# Side-chain changes in a minibinder against a methionyl-tRNA formyltransferase-like protein

Target, a methionyl-tRNA formyltransferase-like protein from Gammaproteobacteria: MHNFDSYLADSVSRISAEYFQLEVNGSDTVIFRERVYCYELYHQLRHCWPNETNWKICGEIDKRGHPVLRDSDESPDFLVHVPGEPANFAIVEVKPADFDRQKLIKDFRTIVKFMQPNHAGYERGICLIYGDKPRLIRNITNAVAQFVRDGHDASNLEIWHHPSVGARACHISIEGTKVVVTNNV

Starting minibinder: MKKTYRIVFDAEQFPDGDEPTEEADEVDELAQRLLSGAEISPDSDEFSFTEEELQALYDYSNGVR

In silico complex, binder last:
């Protein structure tokens, strides 16, 4: 699918503060609500989605039409496919920056499973992490290292980071058990 | 002159546990600023790096403890 990276990166930049994190009344504490973020991201993706393509973006509410999703314990946050055809482009799993390590690793396993040719054969697998938290890079690095040391193949796994309201999402690279951040300054 | 930084994070450099070290927390904060810095105004102090901060990221990436 042409320009998908731009659609995803631009769509997250349009998510306003009330969908990104929830302020707790009477407190300085904020709460990440993954479902709220995903619902608004779906809206933004649908809003900018090209009309001339057979590729469809499917969120949580569209899962009934997909044979694998209907009968599966896994419920990916987003899929990009051509309905009624064996054309599976992308799976996207979303987590807030305060994620639990084991739940992030479960998402990694789901993504890699859906990418296998003998399963759904998705061409791209993206783990989108949104928000900011102290030690975020350490937490991602430890999850990746554990996933690979458990015997899983992360070579086709993509990690995207959406750091703050209004920002575009950026890539975090995986090299073996290591995480690589690249920037121009 | 623009410079490209490639910072490598290895789990072997992080204690696997709940207790952070101050050095690792400082590098994590700098790495978060690095991820965010290209998307935010260069006039903001929060998203500008001193030479010492850039050197700390570089030393960490090359395995200096």
């Amino acid at each position: 699918m042409h320009n998908f990276d731009s659609y995803l990166a631009d769509s997250v930049s349009r998510i306003s503060a009330e969908y990104f994190q929830l302020e707790v009344n009477g407190s300085d504490t904020v709460i990440f609500r993954e479902r709220v973020y995903c619902y608004e991201l779906y809206h933004q993706l649908r809003h900018c989605w090209p009309n001339e393509t057979n590729w469809k973006i499917c969120g949580e509410i569209d899962k009934r039409g997909h044979p694998v999703l209907r009968d599966s314990d896994e419920s990916p946050d987003f899929l990009v496919h051509v309905p009624g055809e064996p054309a599976n482009f992308a799976i996207v799993e979303v987590k807030p920056a305060d994620f639990d390590r084991q739940k992030l690793i479960k998402d990694f396993r789901t993504i890699v499973k859906f990418m296998q040719p003998n399963h759904a054969g998705y061409e791209r697998g993206i783990c989108l992490i949104y928000g900011d938290k102290p030690r975020l890079i350490r937490n991602i690095t430890n999850a990746v290292a554990q996933f690979v040391r458990d015997g899983h193949d992360a070579s086709n796994l993509e990690i995207w980071h959406h750091p703050s309201v209004g920002a575009r999402a950026c890539h975090i690279s995986i090299e073996g058990t290591k995480v690589v951040v690249t920037n121009n300054v | 002159m623009k410079k490209t930084y490639r910072i490598v994070f290895d789990a072997e450099q992080f204690p696997d546990g709940d207790e952070p070290t101050e050095e690792a927390d400082e590098v994590d904060e700098l790495a978060q600023r690095l991820l965010s810095g290209a998307e935010i105004s260069p006039d903001s102090d929060e998203f500008s790096f001193t030479e010492e901060e850039l050197q700390a990221l570089y030393d960490y990436s090359n395995g200096v403890r």

All structures and effects on binding described here were inferred by computation, not observed in experiments.

## F14Y, D28Q and L34V

The combination F14Y, D28Q and L34V was predicted to be unfavorable for binding relative to the starting design, which remained the reference. In the binder, loop residue F14 had rested against target R138 and T141. On the first helix, D28 had touched target R135 and formed a salt bridge with R138, while L34 contacted target V181 and N183. The mutant could not be placed reliably, so neither the added hydroxyl, the lost charge nor the shorter side chain could be singled out.

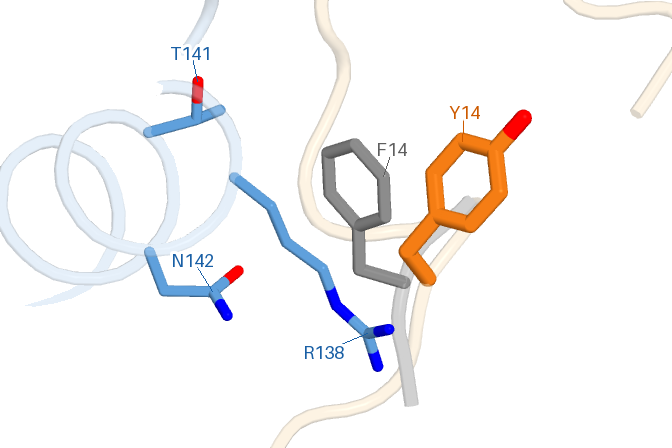
F14Y near target R138, T141 and N142, with the old side chain in gray, the new one in orange and target residues in blue. Here and below, any dashes link polar atoms that lie close in one sampled model; the text goes by what most predictions agree on, which may be fewer bonds.

## K3L and A11Y

The K3L and A11Y mutations compromised predicted affinity and were dropped. Binder K3 had hydrogen-bonded to target V185 backbone to backbone, and loop residue A11 had grazed target T141, N142, A145 and R149. Tyrosine may have been too bulky so close to this target helix, but the mutant's binding mode was too uncertain to tell.

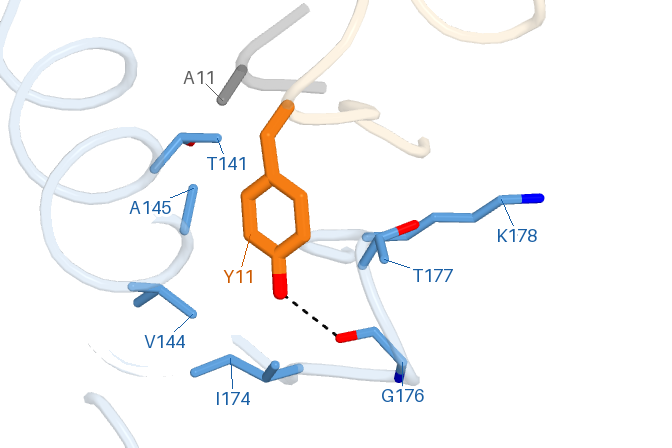
A11Y with nearby target residues, including T141, V144, A145 and K178.

## L35A

For the L35A mutant, the computed strength of binding stayed about the same, and the reference was kept. L35, on the binder's first helix, had lain against hydrophobic target residues I137, I172 and V181. Alanine would offer them less surface, yet no clear penalty appeared. The mutant lacked a dependable modelled complex, leaving the result tentative.

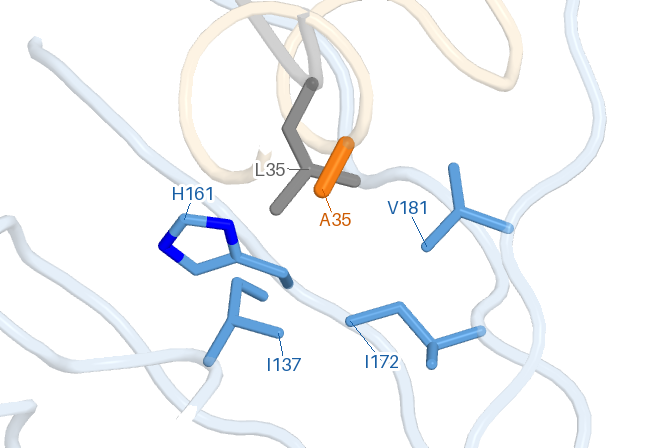
L35A among target I137, H161, I172 and V181.

## F9Y, A11M and A31L

Introduced into the reference, F9Y, A11M and A31L produced a predicted loss in binding and were rejected. F9, on the binder's strand, had contacted target I137, T141 and V181 and paired with the backbone of V179. Binder A31 had touched target I137, and A11 lay beside the same target helix. All three side chains grew, so crowding was plausible, although no reliable structure was available to test this.

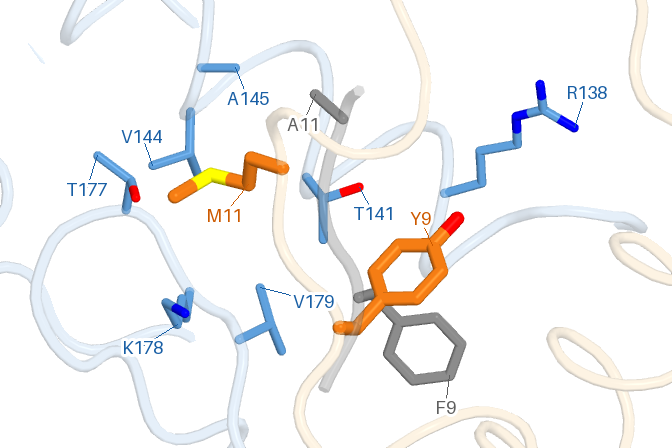
A11M and F9Y near target residues including R138, T141, A145 and V179.

## D10G, D18E and Q32R

The set D10G, D18E and Q32R was predicted to be favorable for binding and became the reference. On the binder's first helix, Q32 had hydrogen-bonded to target D132. The longer, positively charged R32 formed a salt bridge with D132, hydrogen-bonded to the K133 backbone and reached L136 and I137. Binder E18 gained a backbone-mediated hydrogen bond to target R138, where D18 had made no lasting contact.

G10 gave up the salt bridge from D10 to target K178, but binder E12 switched from target R149 to K178, and binder K3 and Y5 added bonds to target N183. The arginine offered an appealing explanation, though its contribution was not isolated.

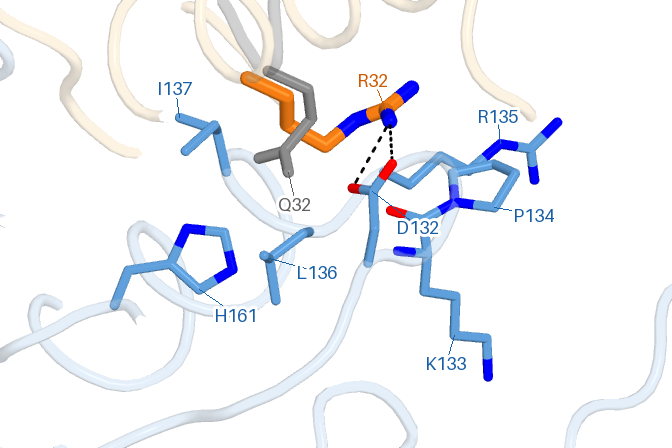
Q32R beside target residues including D132, K133, L136 and I137.

## R6K and E12V

The R6K and E12V mutations severely compromised predicted affinity and were discarded. Binder strand residue R6 had formed a salt bridge with target E175 and leaned on V180, while loop residue E12 paired with target K178. Lysine kept the charge but lacked arginine's broad hydrogen-bonding group, and valine could form no salt bridge. Both charge pairs along the target's strands may have suffered, but the mutant could not be positioned with confidence.

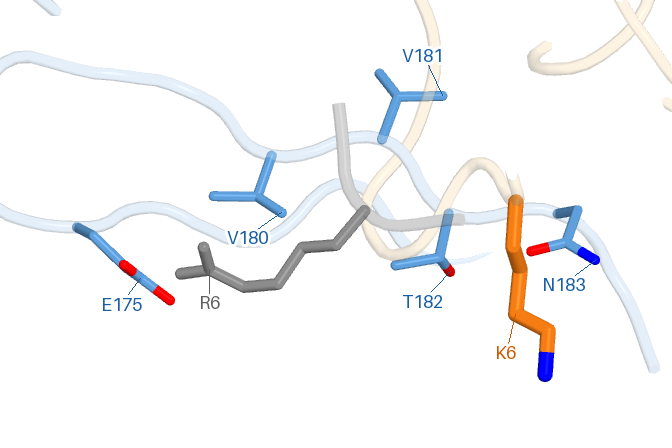
R6K near target E175 and V180, with the mutant laid onto the earlier design's pose.

## A24E and S48T

For the A24E and S48T mutant, the predicted strength of binding grew, and both changes were carried forward. A24, on the binder's first helix, had made no persistent contact, whereas E24 formed a salt bridge with target R138. Binder loop position 48 stayed off the target as either serine or threonine. Some bonds to target N183 were lost, but the new charge pair probably outweighed them; neither change was tested alone.

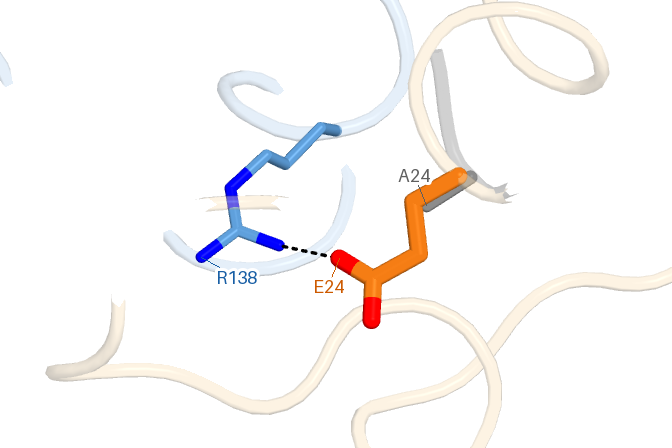
A24E and target R138.

## E19L, D25E and I40A

Introduced into the reference, E19L, D25E and I40A produced a large loss in computed binding and were not retained. Binder loop residue E19 had formed a salt bridge with target R135, whereas L19 made no sustained contact. E25 preserved the helical D25's bridge to the same arginine, and binder position 40 only brushed the target before and after.

Binder F14, P15 and D16 lost contacts with target I137, R138 and N142, respectively, despite gains elsewhere, including a bridge from binder D28 to R138. Removing the charge at position 19 may have loosened the whole loop.

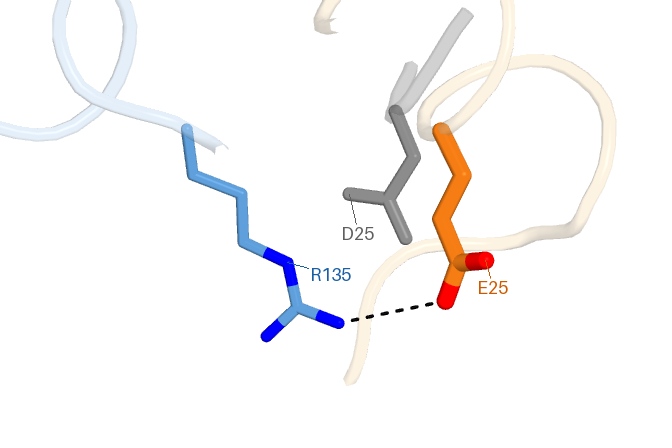
D25E and target R135.

## Y5V, A11V and E12M

The combination Y5V, A11V and E12M was predicted to be strongly unfavorable for binding, and the reference stood. Binder Y5 had paired with the backbone of target N183 and touched V185, A11 had skirted target T141, N142 and R149, and E12 had bridged to target K178. No trustworthy complex was obtained. Both large losses involving position 12 removed its charge, suggesting that the salt bridge mattered, although other changes accompanied each.

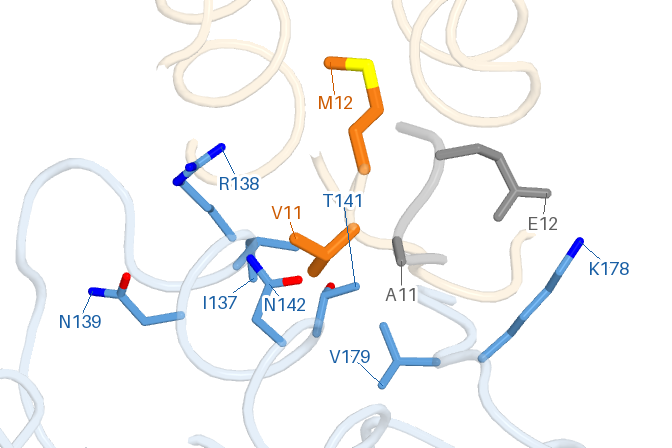
A11V and E12M near target T141, N142 and K178, with the mutant laid onto the earlier design's pose.

## Y60F

The Y60F mutation boosted predicted affinity and was adopted. Position 60, on the binder's second helix, had no stable target contact with or without the hydroxyl. Binder K3 and Y5 regained bonds to target N183 and F9 contacted target V179, while F14 and D16 lost contacts with target I137 and N142. The effect was presumably indirect, and the contacts did not explain it.

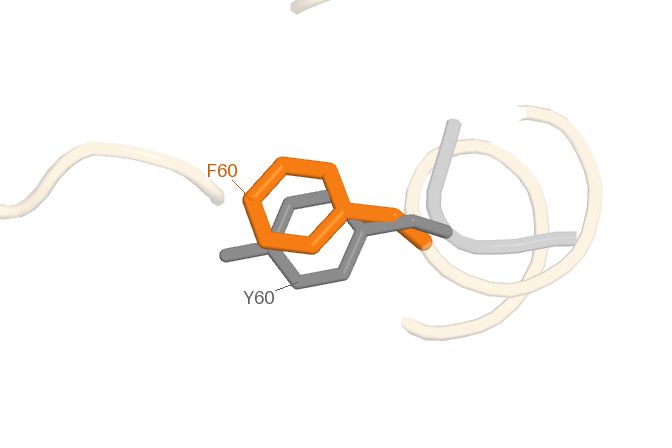
Y60F, with no target residue close enough to be drawn.

## L35A and L57M

For the L35A and L57M mutant, the predicted strength of binding persisted, and the reference was unchanged. Binder L35 had sat against target H161, C170, I172 and V181, whereas A35 only grazed that patch. Position 57, on the binder's second helix, remained off the interface. As with L35A alone, the leucine appeared dispensable despite its contacts.

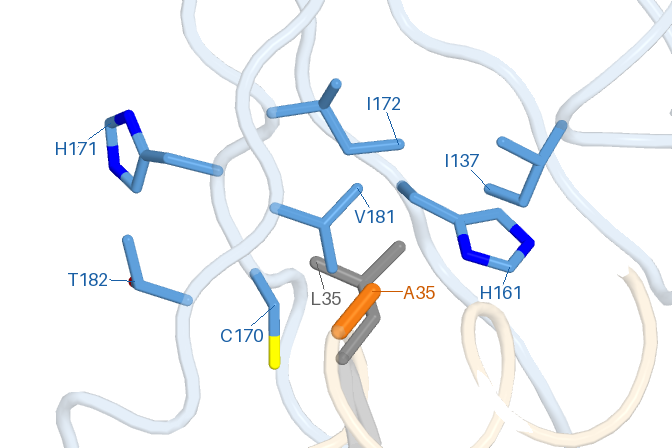
L35A among target residues including H161, C170, I172 and V181.

## S36A and F47S

Introduced into the reference, S36A and F47S produced a loss in modelled binding and were set aside. S36, on the binder's first helix, had lightly touched target P163; A36 did not, and binder F9 lost contact with target V179. Loop position 47 had no regular target contact in either form. Replacing its aromatic ring with serine may have weakened the binder's own fold.

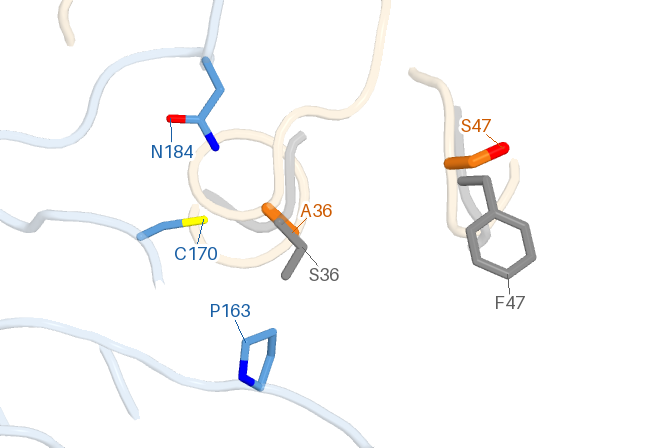
S36A and F47S, with target P163, C170 and N184.

## L35A, L54I and Y58E

The set L35A, L54I and Y58E was predicted to be unfavorable for binding and was rejected. Binder A35 retained contact with target I172 and V181 but lost H161 and C170. Positions 54 and 58, on the binder's second helix, stayed clear of the target, while its N-terminal contacts shifted partly from target N183 toward N184 and V185. Because L35A had twice been tolerated, the second-helix changes were the likelier cause, perhaps through the fold.

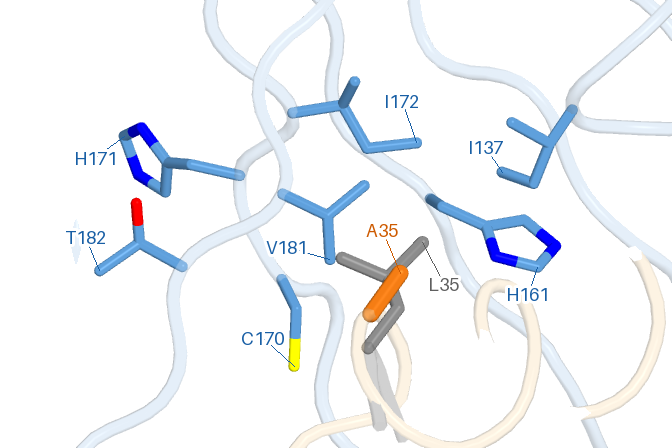
L35A with surrounding target residues, including H161, C170, I172 and V181.

## F9Y, S36A and F49I

The F9Y, S36A and F49I mutations boosted computed affinity, giving a new reference. Binder Y9 kept the contacts with target I137 and V181 and the backbone bond to V179, but no longer rested against V179. A36 settled against target P163, a nonpolar surface suited to a methyl group, and binder loop position 49 remained off the target. Binder F14 regained target I137, while L34 and L35 lost target V181.

F9Y and S36A had each appeared in a mutant predicted to bind less well, so their accompanying changes evidently mattered, and no single change could be credited.

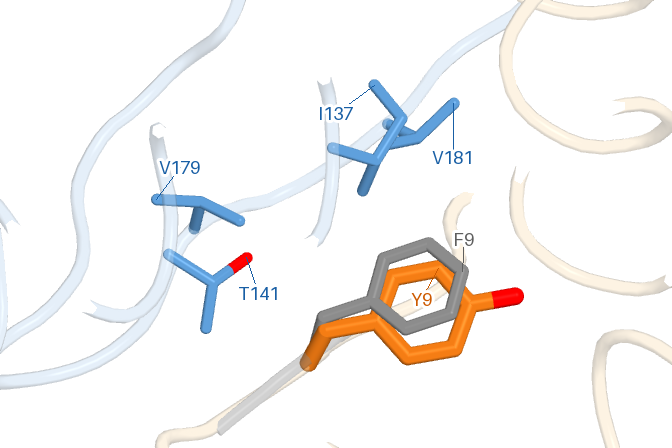
F9Y among target I137, T141, V179 and V181.

## K3R

For the K3R mutant, the predicted strength of binding shrank, and lysine was retained. Both binder residues hydrogen-bonded to target N183 through the backbone. Binder L34 lost contact with N183, while Y5 and V8 gained contacts with target T182 and V180. These shifts did not clearly account for the decline.

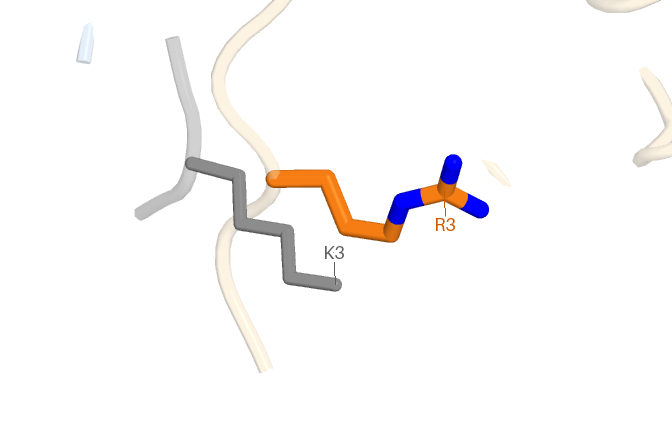
K3R, with no target residue near enough to be shown.

## Final design

The best design carried F9Y, D10G, D18E, A24E, Q32R, S36A, S48T, F49I and Y60F. It was predicted to bind far better than the starting design, with a confidently modelled interface.

Final sequence: MKKTYRIVYGAEQFPDGEEPTEEEDEVDELARRLLAGAEISPDSDEFTITEEELQALYDFSNGVR

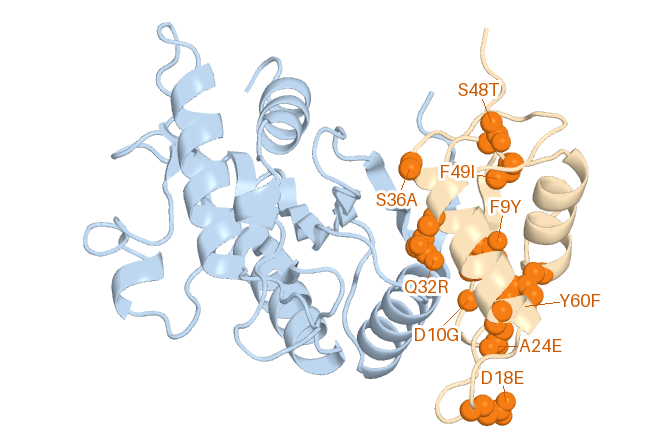
The whole final complex, with the target in pale blue, the binder in pale orange and side chains that differ from the start as orange spheres.

## What the predictions favored

The predictions favored a binder strand paired through positions 7 and 9 with the backbone of target V181 and V179, flanked by R6 facing target E175 and E12 facing target K178. Aromatic side chains at binder positions 9 and 14 covered target I137 and its neighbors. Acidic binder residues met the target's arginines: D16 at R101, E19 and D25 at R135, and E24 at R138, with D28 hydrogen-bonding to the adjacent target backbone. Binder R32 complemented target D132, and a small A36 fitted against target P163. Binder position 35 tolerated leucine or alanine.

The predictions argued against removing the charge at binder positions 12, 19 or 28, enlarging A11, replacing R6, or putting polar residues in place of F47 or Y58, although all these inferences came from combined changes. Lysine was preferred to arginine at position 3, and phenylalanine to tyrosine at position 60, where even a residue away from the target altered predicted binding.